# Fitting a minibinder to an acidic, aromatic surface

How can a small helical protein cover exposed hydrophobic side chains while satisfying the carboxylates around them? This site on the A-G-specific adenine glycosylase from Halobacteriales mixes both, and burying an unpaired charge is costly.

Target sequence, possibly a single domain: MTIVDPRDRDGVLTTESREQIDGDAFADALESEPVRSGWVVVALTFDAAGRVLLIEEPWADGWLAPGGARKPGESLDAAVKREIGEETGVEATPVAPRAVDEFTFEHEGTGETVGWTLVCFEAIADDPEIDRDPSVDDEEITDIRWFDDLPENVFNPDWMVSAYEECVNGL

Starting minibinder, 68 residues: MTFSKEKLRKVLELLRESGSDDPDIRFARSLIESLLESDDYGSDRDIARYYVIRIALKALEKELKERK

Folding the sequences together gives this model.
């Protein structure tokens, strides 16, 4: 399936990030899911009241948007809907991509690169009911919550604030 | 907000103790080792690093369920 590049749309914030890694890490990165997929999606999901859906995980400091790697054969829209549903139980409809970060790992010895494109979608949920039991065997998500505004303790607040503003301006 | 050093060390230990040769787990171990050695977190690269680690933890969880 050919992925429609969200950067071809007007009004999508585009950023780039780059990190050097050693040769052993580069070899592992080549076989990793995000590199093999090429696409990681995240979603800022809004309810009818304009609240945004965020998750909390015990190993990271701060609130985050649901997301994950695109699976083979999925459109980006389908990946967004699936990740929101899996992580929160909320049934959401993707509206549009709003922010993109092109992430690159560079082999420190050869200059070769691998990476993926991270896409933040705006999504809308008609029914805001969270239908997931966060007590399910102490998995990766410990809290799921609707916020009236982005909380101050979001993970990586500069990018998250920018992506959120793109969503709000697009509504 | 960003990674805490204490939490990254706990994740690294978990990934090391797994004994897994899954490439997502190996990549996350290498990345966390580098972050802890360099103290270079709190940068604009943290979002991408987050997904490397998150995917590794999901892969480990799947392996542990399959080992049962």
């Amino acid at each position: 399936m050919t992925i429609v590049d969200p950067r071809d749309r007007d009004g999508v914030l585009t950023t780039e990030s780059r990190e050097q890694i050693d040769g052993d890490a580069f070899a592992d990165a080549l076989e990793s899911e995000p590199v093999r997929s090429g696409w990681v999606v995240v979603a800022l999901t809004f309810d009818a009241a304009g609240r945004v859906l965020l998750i909390e995980e015990p190993w990271a400091d701060g609130w985050l948007a649901p997301g994950g790697a695109r699976k083979p054969g999925e459109s980006l829209d389908a990946a967004v809907k699936r990740e929101i549903g899996e992580e929160t139980g909320v049934e959401a409809t993707p509206v549009a991509p709003r922010a993109v970060d092109e992430f690159t790992f560079e082999h420190e010895g050869t200059g070769e690169t691998v990476g993926w494109t991270l896409v933040c979608f705006e999504a809308i949920a008609d029914d805001p009911e969270i239908d997931r039991d966060p007590s399910v065997d102490d998995e990766e998500i410990t809290d799921i919550r609707w916020f009236d505004d982005l909380p101050e303790n979001v993970f990586n607040p500069d990018w998250m604030v920018s992506a959120y503003e793109e969503c709000v301006n697009g509504l | 907000m960003t990674f805490s050093k204490e939490k990254l060390r706990k994740v690294l230990e978990l990934l090391r103790e797994s004994g897994s040769d899954d490439p997502d787990i190996r990549f996350a171990r290498s990345l966390i080792e580098s972050l802890l050695e360099s103290d270079d977190y709190g940068s604009d690269r943290d979002i991408a690093r987050y997904y490397v680690i998150r995917i590794a933890l999901k892969a480990l969880e799947k392996e542990l369920k399959e080992r049962k």

All structures and outcomes here are computed from a structural model, so they are plausible but experimentally untested. Each candidate changes the baseline, the best binder so far, and its changes carry forward only if it ranks higher.

## Candidate 1

S4D + R26W + F27Y + K65L ranks far lower, and the binder cannot be placed reliably. In the baseline's helix 2, R26 forms a salt bridge with target D28, while F27 lies against target D28, A29 and F105. Removing that charge pair and adding bulk and a hydroxyl may disrupt the patch, though the other changes could contribute.

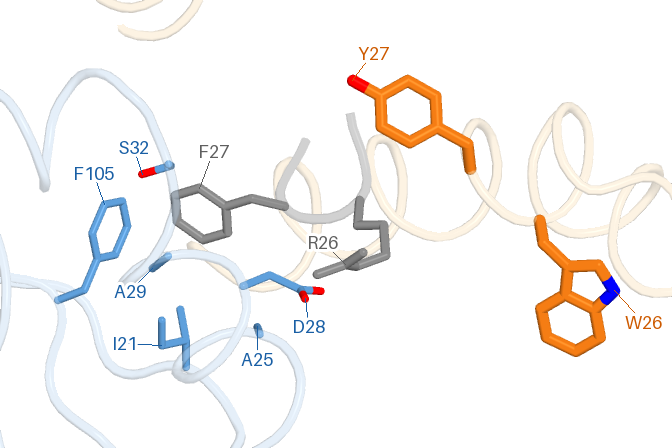
F27Y and R26W overlaid on the earlier pose near target D28, A29 and F105, with old side chains gray, new ones orange and target residues blue. Throughout, dashed lines are the polar contacts of just the one model drawn; the description keeps to bonds found in a majority of the models.

## Candidate 2

S30T + V52M ranks about level with the baseline. Binder T30 meets target A25 just as serine does. On helix 3, the longer M52 keeps target W116 and reaches S32 and P34, but binder M1 loses some packing elsewhere. The extra reach brings no net benefit.

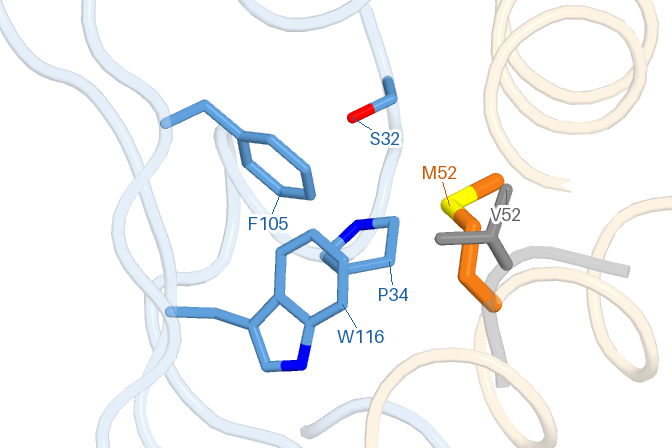
V52M beside target S32, P34, F105 and W116.

## Candidate 3

F3W + S4L + D44H + K58R is predicted to weaken binding. In the binder's N-terminal loop, W3 loses phenylalanine's contact with target F155, and M1 also loosens. This may outweigh the new packing of L4 against target A60 and D61, and of H44 against target D101. Binder R58 preserves the salt bridges to target E83 and E87.

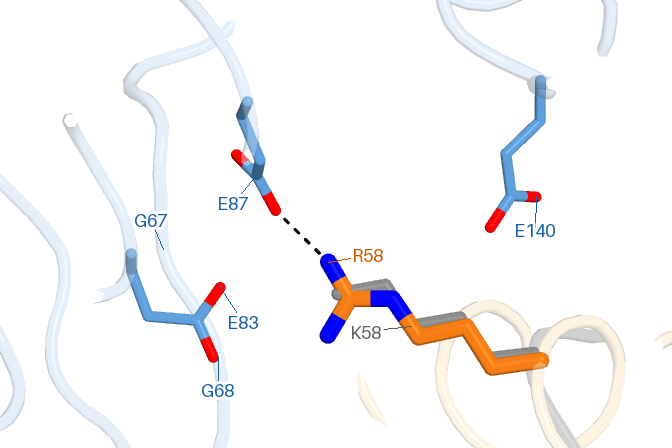
K58R with target E83, E87 and E140.

## Candidate 4

M1S + R54K ranks higher and becomes the baseline. Binder S1 gives up methionine's packing but retains a backbone hydrogen bond to target N156. On helix 3, K54 keeps arginine's salt bridges to target E57 and E87 and its hydrogen bond to the G67 backbone. A compact amine may suit this acidic spot, but the contacts do not clearly explain the gain.

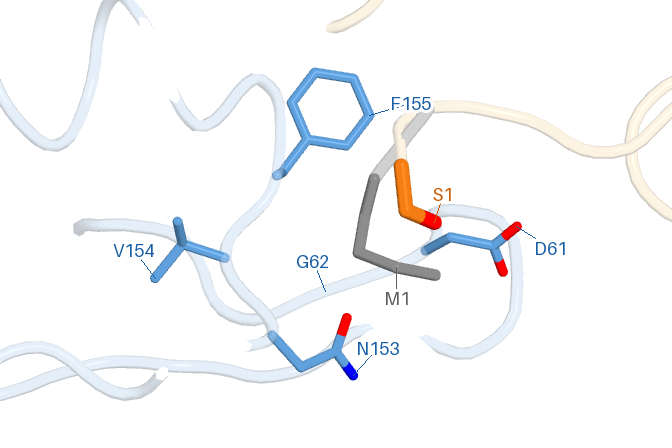
M1S near target D61, G62, N153 and V154.

## Candidate 5

With K7M + I47V + Y50F + I53V, the design is predicted to bind worse. Binder M7 loses the salt bridge to target D61, and F50 the hydrogen bond to target E57. The shorter V47 gains target L118 but leaves F103, F155 and W159, while V53 still touches target W59. Poorer coverage of the aromatics is one possible cause.

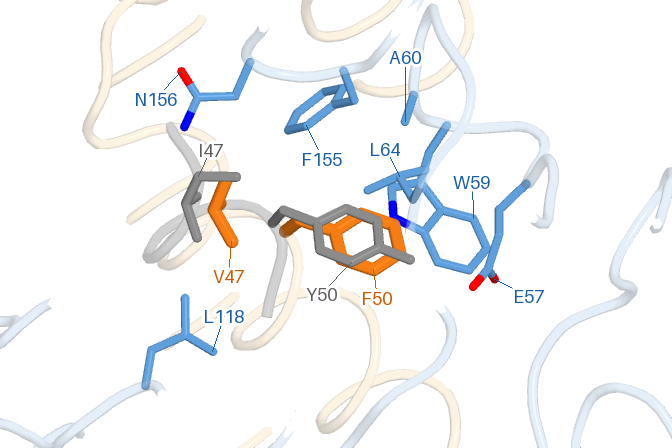
Y50F and I47V among target E57, W59, L118 and F155.

## Candidate 6

R26I + L31M + I47T + Y50V ranks lower. Binder I26 cannot pair with the charge of target D28, and M31 makes no lasting contact. T47 hydrogen-bonds to target N156 but leaves F103 and F155, and V50 no longer reaches target E57 or A60. The small β-branched residues plausibly leave helix 3's interface underfilled.

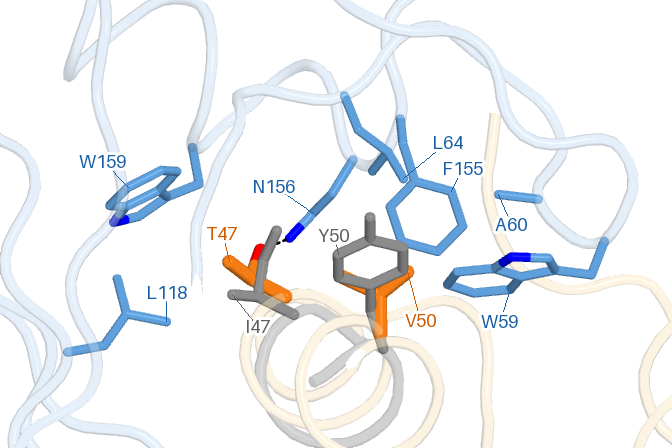
Y50V and I47T near target W59, F155, N156 and W159.

## Candidate 7

D46E + L57I is predicted to weaken binding. Both helix 3 positions keep their partners, target F155 for E46 and target W59 for I57. Binder K54, however, loses its hydrogen bond to the target G67 backbone, suggesting that even conservative changes can shift how this helix sits.

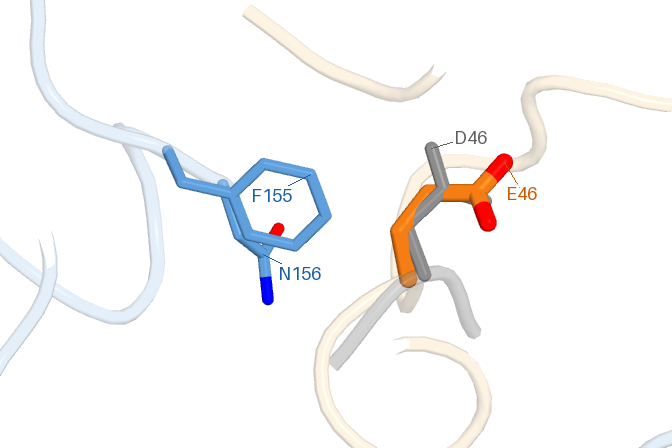
D46E next to target F155 and N156.

## Candidate 8

Y50Q + K65N leaves the ranking essentially unchanged. Binder Q50 stays against target W59 and F155 but drops the hydrogen bond to E57, and N65 sits clear of the target. Neither that bond nor the ring at binder position 50 therefore appears essential, which cautions against blaming that position alone for candidates 5 and 6.

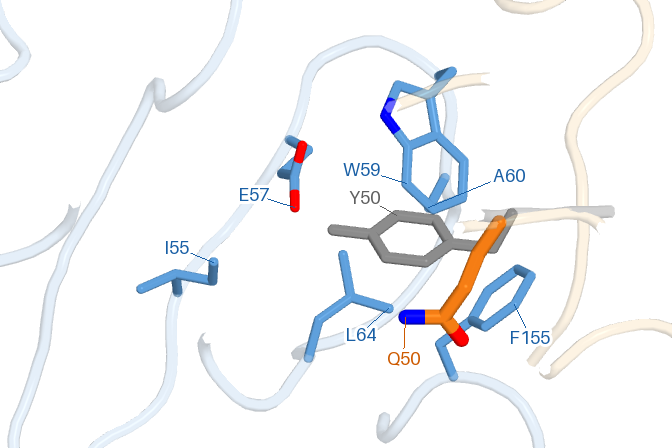
Y50Q with target E57, W59, L64 and F155.

## Candidate 9

T2G + F27L + D44Q + I47M is predicted to strengthen binding, and all four changes carry forward. At the start of helix 3, Q44 removes a negative charge near target D158, hydrogen-bonds to target T15 and D101, and rests against S17 and W159. Trading repulsion for polar contacts is a plausible benefit, though it is not isolated here.

Binder L27 fits against target A25, A29 and F105, M47 keeps target F155, N156 and W159, and G2 retains the backbone bond to target D61.

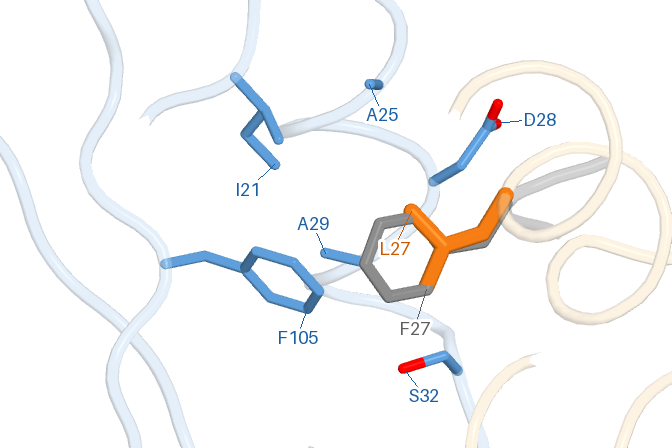
F27L among target I21, A25, D28, A29 and F105.

## Candidate 10

F3Y + D24K + Y50F + L57M ranks far lower. Binder K24 removes a like-charge pairing with target E33 but loses the hydrogen bond to its backbone. F50 cannot hydrogen-bond to target E57, M57 only grazes target W59, and Y3 stays on target F155. Several losses may add up, although none obviously explains so large a drop.

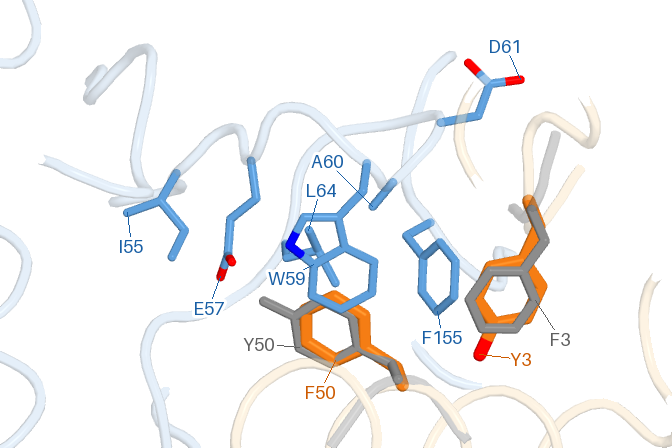
Y50F and F3Y beside target E57, W59 and F155.

## Candidate 11

The design carrying L27F + D46E + Y51F + I55G is predicted to bind worse. Binder G55 gives up packing against target E33 and P34, and glycine also tends to destabilize helices. F51 loses target G67, whereas F27 and E46 broaden their contacts. Binder R45 loses its bonds to target R18 and E19, another possible cost.

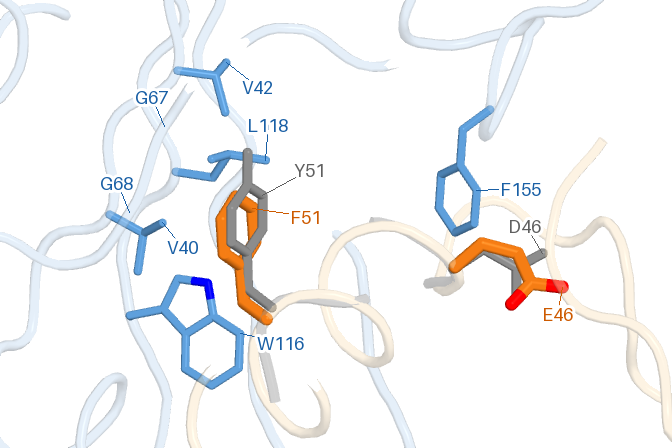
Y51F and D46E near target V40, G67, L118 and F155.

## Candidate 12

L27F + K65M ranks lower. Binder F27 adds contacts with target I21 and D28, while M65 stays off the interface. As in candidate 11, binder R45 loses its salt bridge to target E19 and its hydrogen bond to the R18 backbone. The recurrence suggests that the larger ring alters the fit elsewhere.

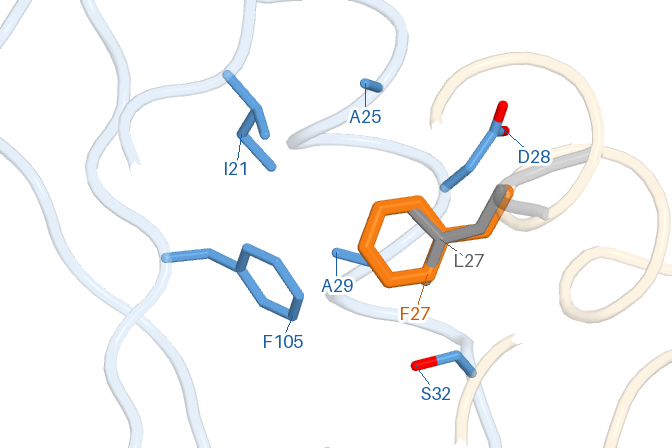
L27F against target I21, A25, D28 and F105.

## Candidate 13

R26Y + S43Q + Y51I + K58R makes no appreciable difference to the ranking. Binder I51 keeps target V40 and L118 and exchanges V42, G67 and G68 for W116. Y26 forfeits the salt bridge to target D28, R58 keeps its acidic partners, and Q43 remains peripheral. Gains and losses may cancel, or each may be small.

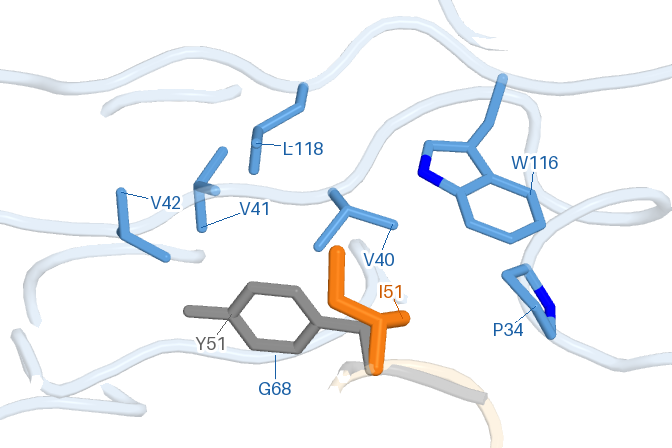
Y51I among target V40, V42, W116 and L118.

## Candidate 14

K7E + S30Y + S43D + Y51I is predicted to bind better and becomes the baseline. Where serine only brushes target A25, binder Y30 covers target I21, D22 and A25 and hydrogen-bonds to the D22 backbone. I51 again meets target V40, W116 and L118, and D43 stays marginal.

Binder E7 loses the salt bridge to target D61 but lies along P58 and W59, as binder F3 and S4 also engage that tryptophan. Since Y51I also appears in the level candidate 13, Y30 or the resettled N-terminal loop seems the likelier source of the gain.

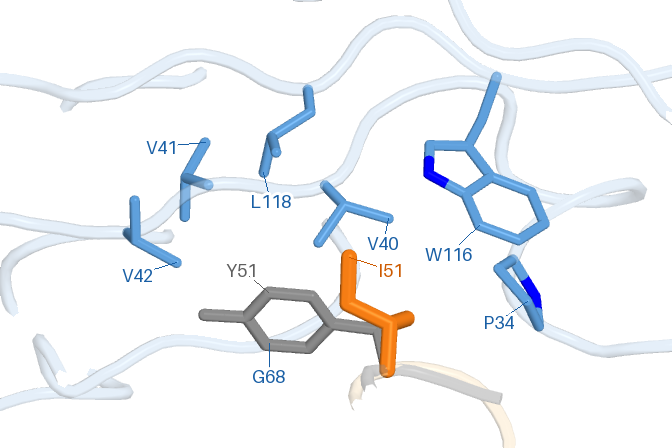
Y51I with target V40, G68, W116 and L118.

## Candidate 15

E61R + K65R ranks about the same as the baseline. At the end of helix 3, R61 replaces an acid near target E139 and pairs with target E140, while R65 pairs with target D138. These salt bridges may add little because water competes well for charges at an interface's edge.

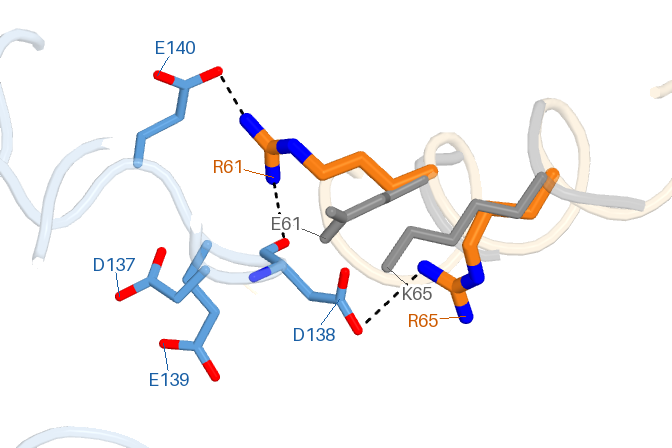
E61R and K65R beside target D137, D138, E139 and E140.

## Candidate 16

E7D + L27Y + L31I + E61Q ranks far lower and yields no dependable pose. In the baseline, binder L27 and L31 both lean on target F105. Tyrosine at position 27 also accompanies the lost pose in candidate 1, so a large, polar-tipped ring may fit poorly here, though neither candidate isolates it.

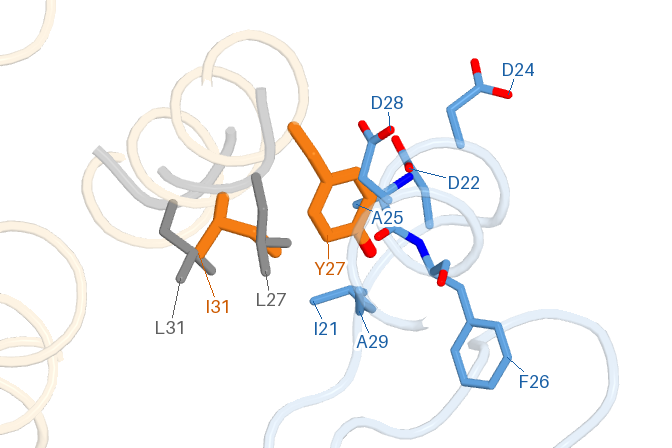
L27Y and L31I overlaid on the earlier pose near target I21, A25, D28 and A29.

## Candidate 17

E7Y + A48K is predicted to weaken binding. Binder Y7 keeps target P58 and W59. K48 gains a salt bridge to target D101, but puts a long, charged side chain where alanine sits against target F103 and W116. Neighboring binder residues Q44 and I51 lose contacts, which suggests crowding.

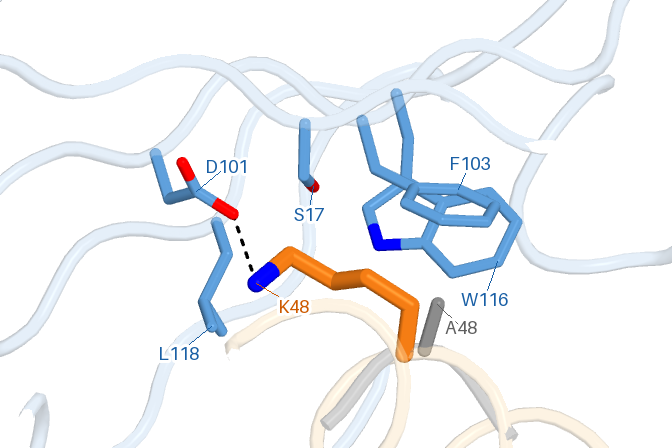
A48K among target D101, F103, W116 and L118.

## Candidate 18

With S4P + D24N + Q44N + E61R, the ranking holds roughly steady. Binder P4 loses the backbone hydrogen bond to target W59 but adds packing with A60 and D61. N24 keeps the bond to the target E33 backbone without the like charge, N44 hydrogen-bonds to target D101 and N156, and R61 touches target E140. These look like even trades.

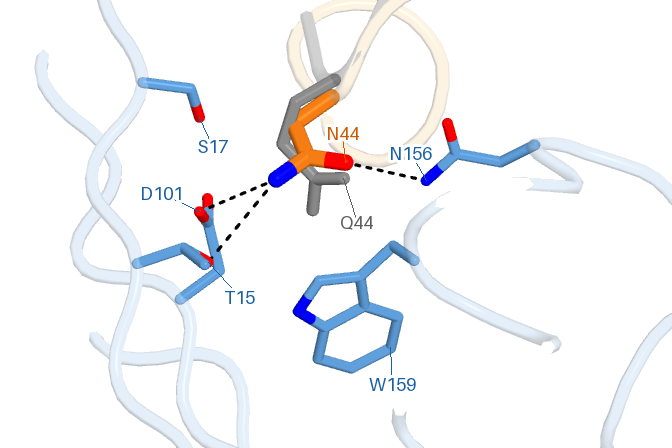
Q44N near target S17, D101, N156 and W159.

## Candidate 19

P23G + E61D ranks lower. At the start of helix 2, G23 loses most of proline's contact with target D28 and E31, and binder Y30 loses its bond to the target D22 backbone. Binder D61 has no stable partner. A more flexible helix start is a reasonable, unproven explanation.

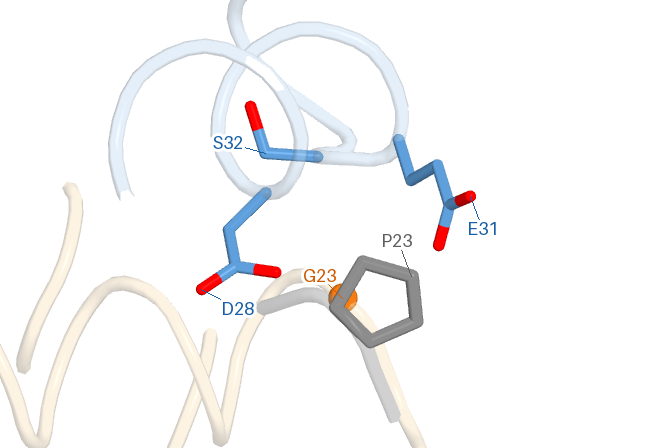
P23G beside target D28, E31 and S32.

## The final design and what the target favors

Candidate 14 is the best overall and ranks far higher than the start, with a confidently modelled interface. It carries M1S + T2G + K7E + F27L + S30Y + S43D + D44Q + I47M + Y51I + R54K.

Final sequence: SGFSKEELRKVLELLRESGSDDPDIRLARYLIESLLESDDYGDQRDMARYIVIKIALKALEKELKERK

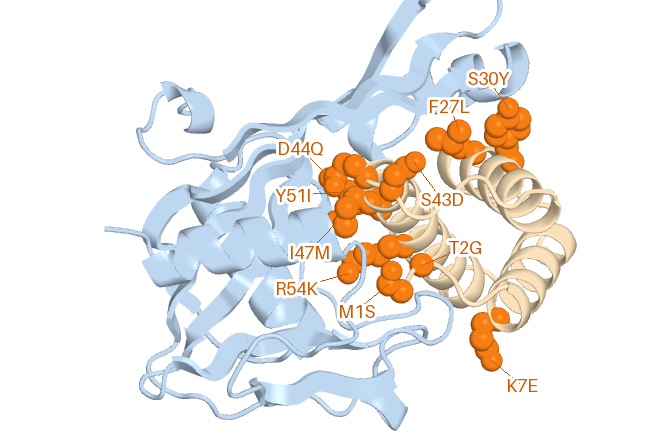
The final complex, with the target pale blue, the binder pale orange and side chains that differ from the start as orange spheres.

Because the changes come in groups, preferences at single positions are inferences. The predictions favor a largely nonpolar face on binder helix 3: methionine at 47 against target F155, a small residue at 48 against target F103 and W116, and a hydrophobe at 51 against target V40 and L118. Around that face, they favor a neutral amide at 44 and positive charges at 54 and 58 for the acidic cluster of target E57, E83 and E87. Binder F3, V11, Y50, I53 and L57 help enclose target W59, although position 50 also tolerates glutamine.

On binder helix 2, the predictions favor proline at 23, aspartate or asparagine at 24 to bond with the target E33 backbone, leucine at 27 against target F105, and tyrosine at 30 over target I21 and A25.

They argue against aromatics at binder position 27, especially tyrosine, and against glutamate at 46, valine or threonine at 47, lysine at 48 and glycine at 23 or 55. Despite the target's acidity, extra positive charge at binder positions 61 and 65 brings no predicted benefit.